# Tuning an antibody against a DUF1292 protein

The target is a DUF1292 domain-containing protein, or one domain of it. Its site combines an acidic, partly hydrophobic helix with neighbouring strands and loops.

Target sequence: MSVSIKEAAMRRDEEGSYVGKTVFELEGHKAGYEINFFSKKGKDWDYSLSFADEPGSEELFLELDARLEEDDELFDLLLDAALDAEQA

The binder is an antibody Fv, with heavy (HC) and light (LC) chains each numbered sequentially.

Starting sequences: VH: QVQLVQSGAEVKKPGSSVKVSCKAFGGSISDGPVSWVRQAPGQGLEWMGRIVPILGITNYAQKFQGRVTLIADKSTNTAYMELSSLRSEDTAVYYCAGKSYRHGGRALDIWGQGTMVTVSS VL: DIQMTQSPSSLSASVGDRVTITCRASQGINLQLAWYQQKPEKAPKSLIYAADDLESGVPSRFSGSGSGTDFTLTISSLQPEDFATYYCQQTYNNLYTFGGGTKVEIK

Predicted complex (target, then binder):
Amino acid sequence: MSVSIKEAAMRRDEEGSYVGKTVFELEGHKAGYEINFFSKKGKDWDYSLSFADEPGSEELFLELDARLEEDDELFDLLLDAALDAEQA
Amino acid sequence: QVQLVQSGAEVKKPGSSVKVSCKAFGGSISDGPVSWVRQAPGQGLEWMGRIVPILGITNYAQKFQGRVTLIADKSTNTAYMELSSLRSEDTAVYYCAGKSYRHGGRALDIWGQGTMVTVSS
Amino acid sequence: DIQMTQSPSSLSASVGDRVTITCRASQGINLQLAWYQQKPEKAPKSLIYAADDLESGVPSRFSGSGSGTDFTLTISSLQPEDFATYYCQQTYNNLYTFGGGTKVEIK
């Protein structure tokens, strides 16, 4: 499945925690997505998924959300894009 | 498994430039960052910079800012490192390196075989 | 750039010894530290990421610890194949600085 990254960002808050996002599109999906990341120390990550702009198929959204929990390659690609985007 | 294969050894004169290639097999060069690391004979590892093809950005170590240029070419699945204004101190083995997928892991676990660049007068 | 100070620069040890190598960052880097093993004329091999997570296939005698600025690589019982040079690397920011290396030699 082909992934297109549209936007990525990562910052550190006042406590040093990571707060980031990746905006992306998937081949075969009309809607774009935003995944938001949070981690206190950059080792264990929480995330949430939403539509980037216009809502799309709820069925495809739920399938993608479930896939993110099982597909380490996809999850790491999206997380790494955000981490790699962080301004030095 | 992704493999990185580098171009062959080069001998260069001071003041010239070198361009080392790094071709990916078993994966796309644009799937993640490609770092470049060098090692002078008998010396330690020195990180030079990286290119992030999917984001179109580069980061360079301060020491190499202005002399190093990193390029990724998706059509040939190849990354390049060009180092200009060569000096004898640039004699080293040059590696390209990337990472496999991990939850937030950023270690370089995929390495090319290295390219020896000798700068001599 | 974040400076990584690694010590000792070399050590001599016997098979079975416990070996400890340290790495200190010039600023806090949380847990974002990697360890590498390099044998002569070979590319480095990643051993540990995120301070204490072993790469797949790395023997359990290798362990990492530390956070913030001070980090340790420990080899609990040195084996013949462990004679190599070891490097730490900060992975905290996108300017991935290496330490100077520690050569572990046979006594």

All structures and binding effects here, however plausible, are predictions rather than measurements. Each round alters the parent sequence, the best design so far. The starting design has no reliable pose, so its contacts are unknown.

## Round 1: HC arginine 106 to glycine, LC leucine 31 to lysine

Does predicted affinity rise or fall with these substitutions in CDR-H3 and CDR-L1?

Result: It is predicted to fall. No dependable pose explains why.

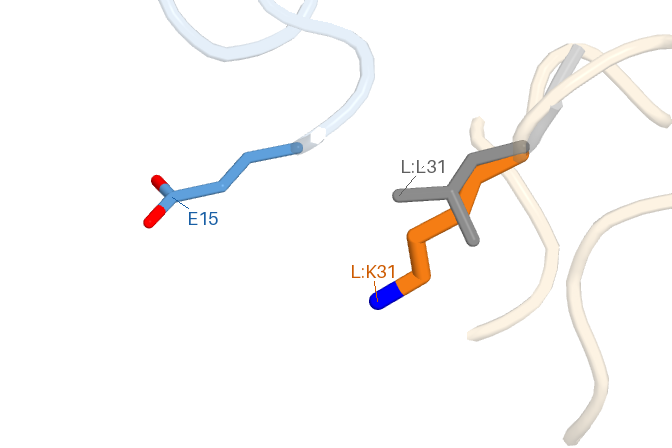
LC leucine 31 to lysine near target Glu15, old binder overlaid on the new pose (old side chain gray, new orange, target blue). Dashes in these pictures mark polar contacts in a single prediction; some don't hold up in repeat predictions, and the text doesn't count them.

## Round 2: HC proline 33 to leucine

What happens to binding with this CDR-H1 substitution?

Result: It probably deteriorates. Contacts remain unknown, but proline's rigidity may support the loop.

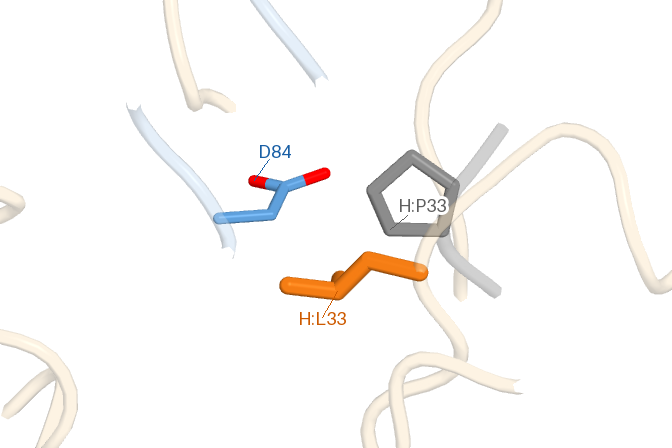
HC proline 33 to leucine near target Asp84.

## Round 3: HC leucine 55 to asparagine, isoleucine 57 to valine, tyrosine 101 to leucine

Is the binder worse after these CDR-H2 and CDR-H3 substitutions?

Result: Yes, predicted binding is worse, with no contacts to single out a cause.

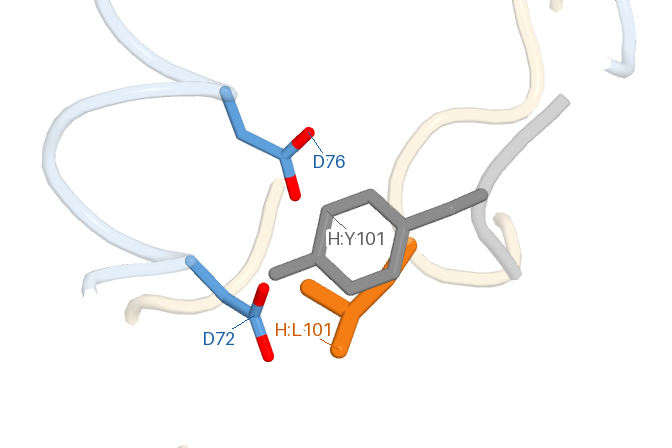
HC tyrosine 101 to leucine near target Asp72 and Asp76, old binder overlaid on the new pose.

## Round 4: HC histidine 103 to asparagine

Is this CDR-H3 variant expected to bind more tightly or more loosely?

Result: More loosely, by prediction. Its placement stays uncertain.

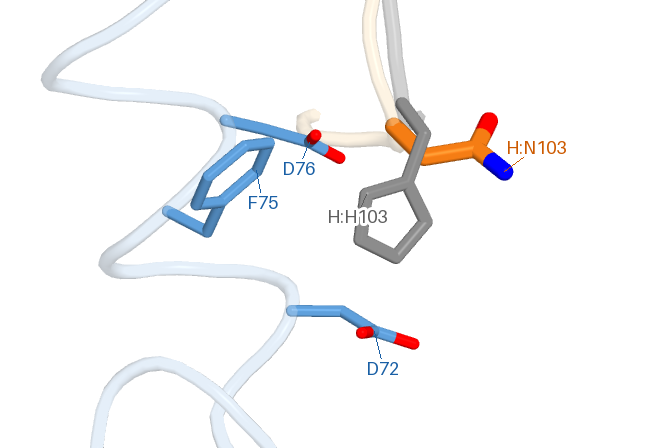
HC histidine 103 to asparagine near target Asp72, Phe75 and Asp76.

## Round 5: LC tyrosine 92 to glycine

Is this CDR-L3 variant predicted to gain or lose affinity?

Result: Predicted to lose it. The missing ring may matter, though no trustworthy pose shows how.

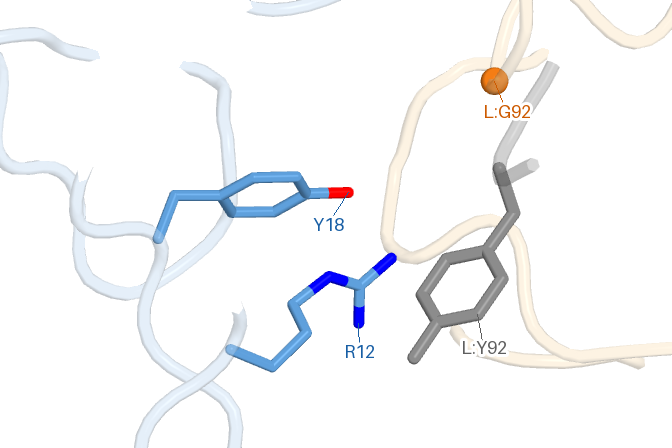
LC tyrosine 92 to glycine near target Arg12 and Tyr18.

## Round 6: HC histidine 103 to serine, LC tyrosine 92 to histidine

What happens when both positions change together?

Result: Predicted binding weakens, for reasons the structures leave open.

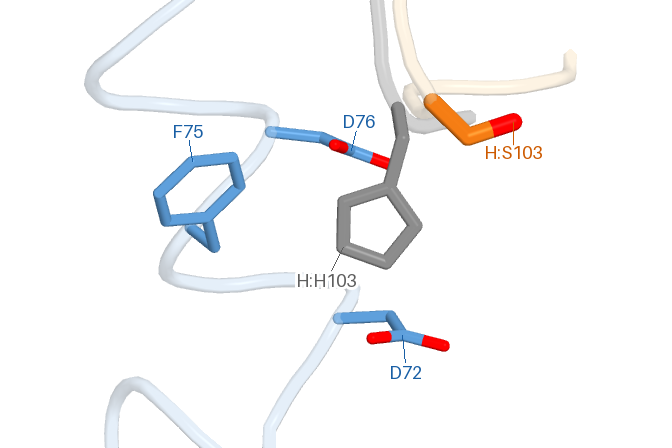
HC histidine 103 to serine near target Asp72, Phe75 and Asp76.

## Round 7: HC tyrosine 101 to lysine

Is this CDR-H3 variant worse than the parent sequence, still the starting design?

Result: No, it is predicted to bind better and becomes the parent sequence. A credible pose emerges, with HC Lys101 grazing target Glu73, Asp76, Leu77 and Asp80. Such light contact suggests longer-range attraction to the acidic patch, which leucine in round 3 cannot supply.

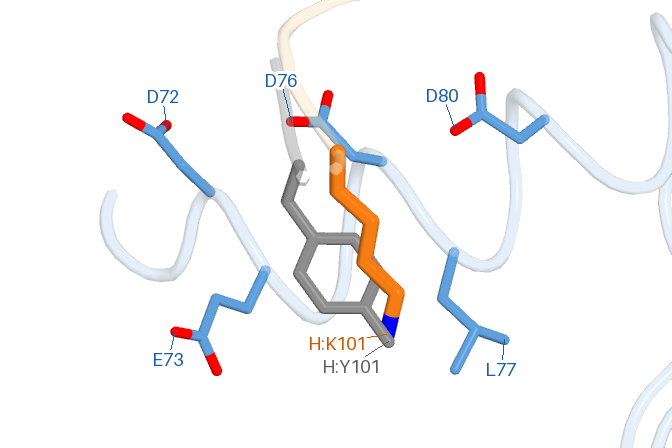
HC tyrosine 101 to lysine near target Glu73, Asp76, Leu77 and Asp80.

## Round 8: HC isoleucine 54 to valine, LC leucine 31 to threonine, LC tyrosine 92 to phenylalanine

HC Ile54, in CDR-H2, rests against target Ile5, and LC Leu31 against target Lys41 and Lys43. LC Tyr92 lies against target Arg12, hydrogen-bonding through backbone and side chain. Does modelled binding tighten or loosen?

Result: It probably loosens, and the pose becomes uncertain. Reduced packing or the missing hydroxyl could be responsible.

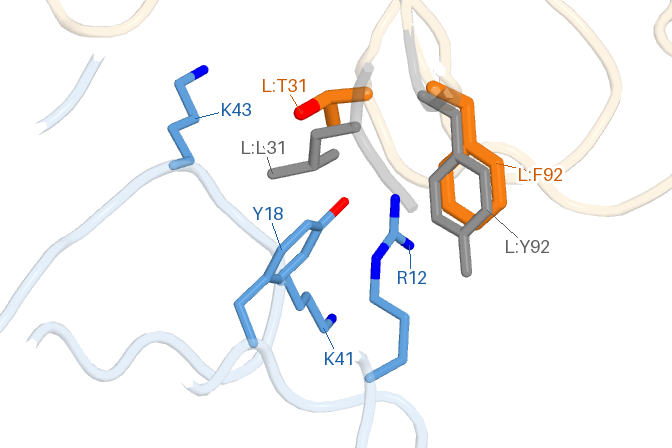
LC tyrosine 92 to phenylalanine and leucine 31 to threonine near target Arg12, Tyr18, Lys41 and Lys43.

## Round 9: HC leucine 55 to arginine

HC Leu55 sits against target Asp84 and Ala85. Is affinity expected to rise or fall?

Result: Expected to fall sharply, with no clear pose. Despite the nearby acid, this position seems to need hydrophobic packing.

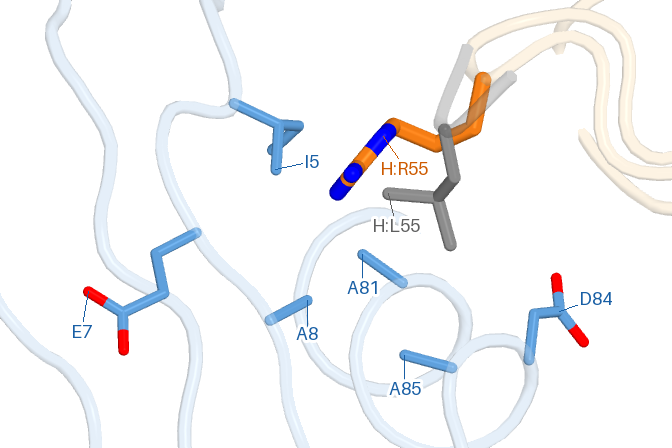
HC leucine 55 to arginine near target Ile5, Asp84 and Ala85.

## Round 10: HC proline 33 to leucine, HC glycine 104 to leucine, LC asparagine 93 to lysine

HC Pro33 meets target Asp84, HC Gly104 skims the helix around target Asp80, and LC Asn93 brushes target Arg12. What happens to binding?

Result: It probably deteriorates greatly, and placement becomes unreliable. Bulk at HC 104 may crowd the helix, although HC Leu33 is already unfavorable alone.

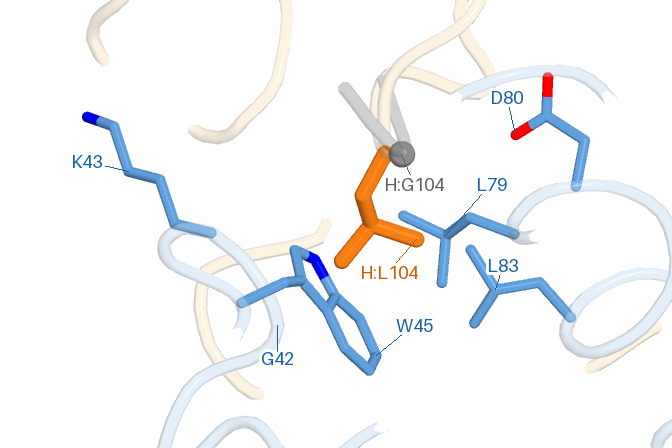
HC glycine 104 to leucine, overlaid on the earlier pose, near target Leu79, Asp80 and Leu83.

## Round 11: HC isoleucine 54 to asparagine, LC tyrosine 92 to lysine

The old residues contact target Ile5 and Arg12, respectively. Is this variant worse?

Result: Yes, modelled binding weakens and the pose is unresolved. Asparagine may suit the hydrophobic contact poorly, and lysine may repel the arginine.

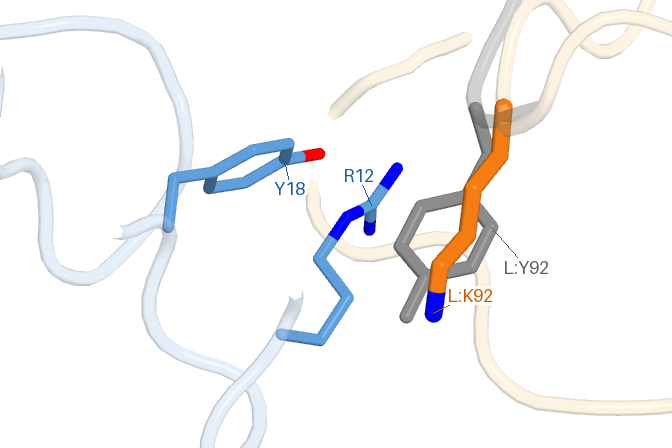
LC tyrosine 92 to lysine, overlaid on the earlier pose, near target Arg12 and Tyr18.

## Round 12: HC arginine 50 to glycine, isoleucine 54 to glutamine

HC Arg50 salt-bridges target Asp84 and hydrogen-bonds to its backbone, while HC Ile54 touches target Ile5. Is predicted binding tighter or looser?

Result: Far looser, by prediction, without a settled pose. Removing both charged and hydrophobic contacts may unseat CDR-H2.

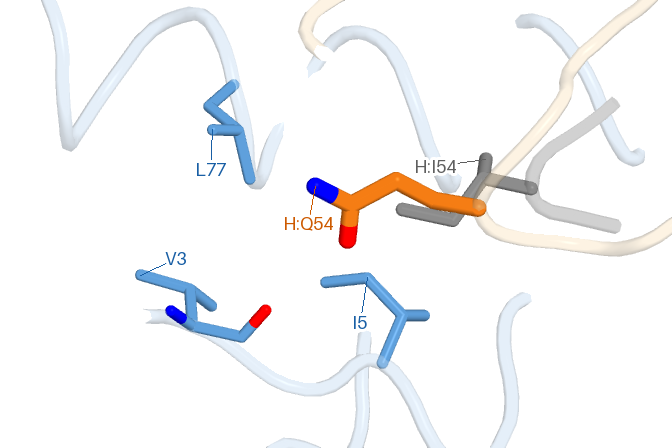
HC isoleucine 54 to glutamine near target Val3, Ile5 and Leu77.

## Round 13: HC isoleucine 57 to leucine, HC arginine 106 to glutamine, LC tyrosine 92 to proline

HC Ile57 grazes target Asp84 and Ala85. HC Arg106 leans on target Leu83 and salt-bridges Asp84, while LC Tyr92 holds target Arg12. Is predicted affinity gained or lost?

Result: Likely lost, along with any reliable pose. Removing the salt bridge or the tyrosine's hydrogen bonds could explain it.

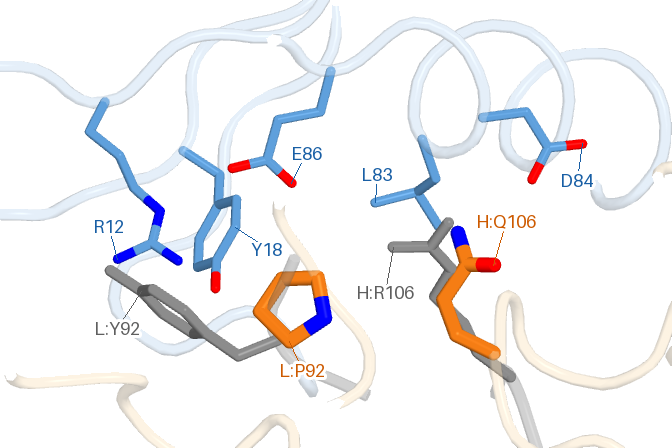
LC tyrosine 92 to proline and HC arginine 106 to glutamine near target Arg12, Leu83 and Asp84.

## Round 14: HC histidine 103 to arginine, LC glutamine 32 to glutamate

HC His103 hydrogen-bonds to target Asp72 and Asp76, and LC Gln32, in CDR-L1, to target Gly42's backbone. What happens to binding?

Result: It probably improves greatly, and both substitutions enter the parent sequence. HC Arg103 salt-bridges target Asp72, rests against Phe75 and hydrogen-bonds to Leu68's backbone. LC Glu32 and Asn30 hydrogen-bond to target Tyr18. HC Lys101 settles against target Glu73, while LC Leu95 leaves target Ala88. Better charge pairing and the new hydrogen bonds may both contribute.

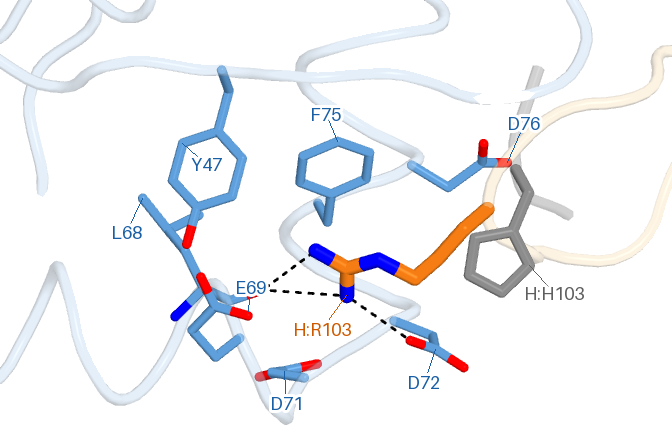
HC histidine 103 to arginine near target Leu68, Asp72 and Phe75.

## Round 15: HC leucine 55 to lysine, HC arginine 102 to leucine, LC tyrosine 92 to glutamine

HC Leu55 covers target Ala81, Asp84 and Ala85, HC Arg102's backbone hydrogen-bonds to target Asp76, and LC Tyr92 holds target Arg12. Is this variant worse?

Result: Yes, it is expected to bind worse. The pose shifts: HC Lys55 only brushes target Lys6, HC Leu102 meets target Asp76, and LC Gln92 hydrogen-bonds to target Arg12 without packing. Lost packing may hurt, as may LC Glu32 approaching the like-charged target Glu86.

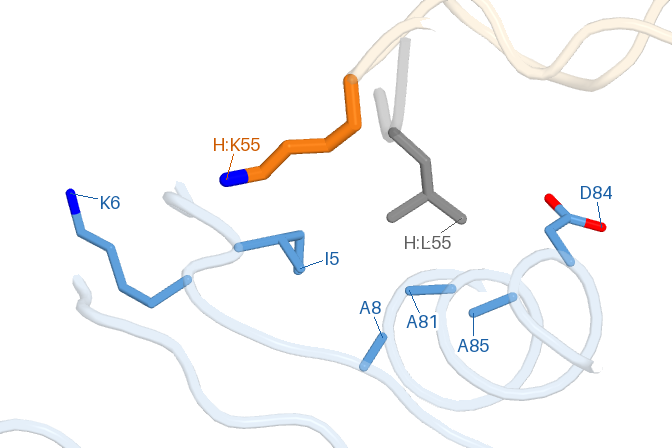
HC leucine 55 to lysine near target Lys6, Ala81 and Ala85.

## Round 16: HC leucine 55 to phenylalanine, lysine 99 to arginine, glycine 105 to serine

HC Leu55 covers the same patch. In CDR-H3, HC Lys99 salt-bridges target Asp76 and Asp80, while HC Gly105 makes no lasting contact. Does modelled binding tighten or loosen?

Result: It probably tightens, and all three substitutions are kept. HC Phe55 spans target Ile5, Ala8, Ala81 and Ala85. HC Arg99 salt-bridges target Asp80 and Asp84, while HC Arg50 loses its bridge to the latter. HC Ser105 skims target Asp80 and Leu83. The ring may fill the hydrophobic patch better, but no substitution is tested alone.

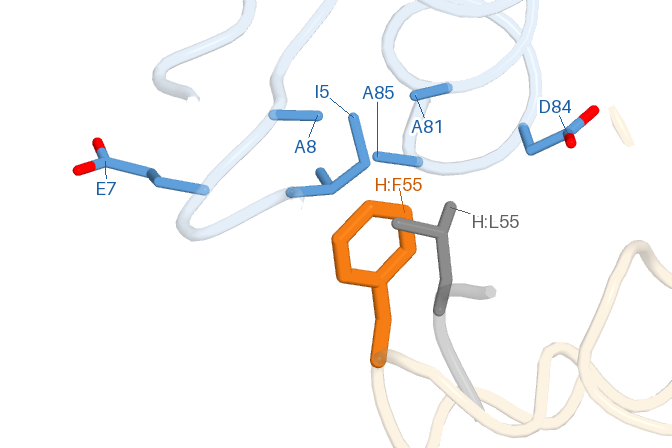
HC leucine 55 to phenylalanine near target Ile5, Ala8, Ala81 and Ala85.

## What this target wants

The best design combines rounds 7, 14 and 16 and is predicted to bind far better than the start.

Final sequences: VH: QVQLVQSGAEVKKPGSSVKVSCKAFGGSISDGPVSWVRQAPGQGLEWMGRIVPIFGITNYAQKFQGRVTLIADKSTNTAYMELSSLRSEDTAVYYCAGRSKRRGSRALDIWGQGTMVTVSS VL: DIQMTQSPSSLSASVGDRVTITCRASQGINLELAWYQQKPEKAPKSLIYAADDLESGVPSRFSGSGSGTDFTLTISSLQPEDFATYYCQQTYNNLYTFGGGTKVEIK

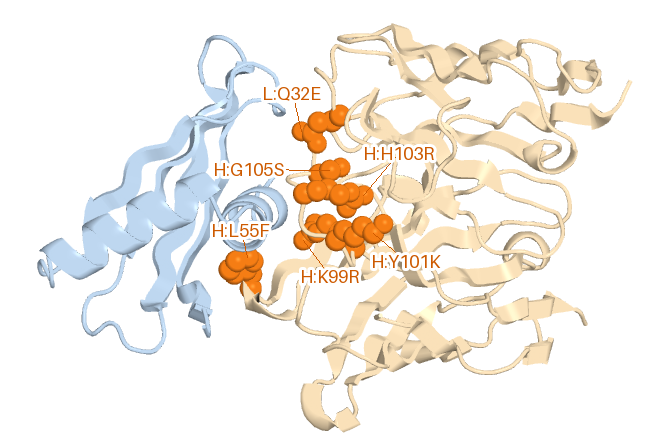
The final complex, target pale blue and binder pale orange, with substituted side chains as orange spheres.

The predictions favor a positively charged CDR-H3 facing the acidic helix. In the final model, HC Arg99 pairs with target Asp80 and Asp84, and HC Arg106 with target Glu86. The backbones of HC Arg103 and Gly104 hydrogen-bond to target Asp80, while HC Lys101 may help through general attraction.

They also favor hydrophobic side chains at HC 54 and 55, against target Ile5 and nearby alanines. LC Tyr92 and Glu32 engage target Arg12, the glutamate also reaching target Tyr18, while LC Leu31, Asp52 and Asp53 meet target Lys43.

The predictions discourage positive charge at HC 55, leucine at HC 33 and replacing LC Tyr92. Polar residues at HC 54, bulk at HC 104 and removing HC Arg50 or Arg106 also look unfavorable, though that evidence comes only from combined substitutions.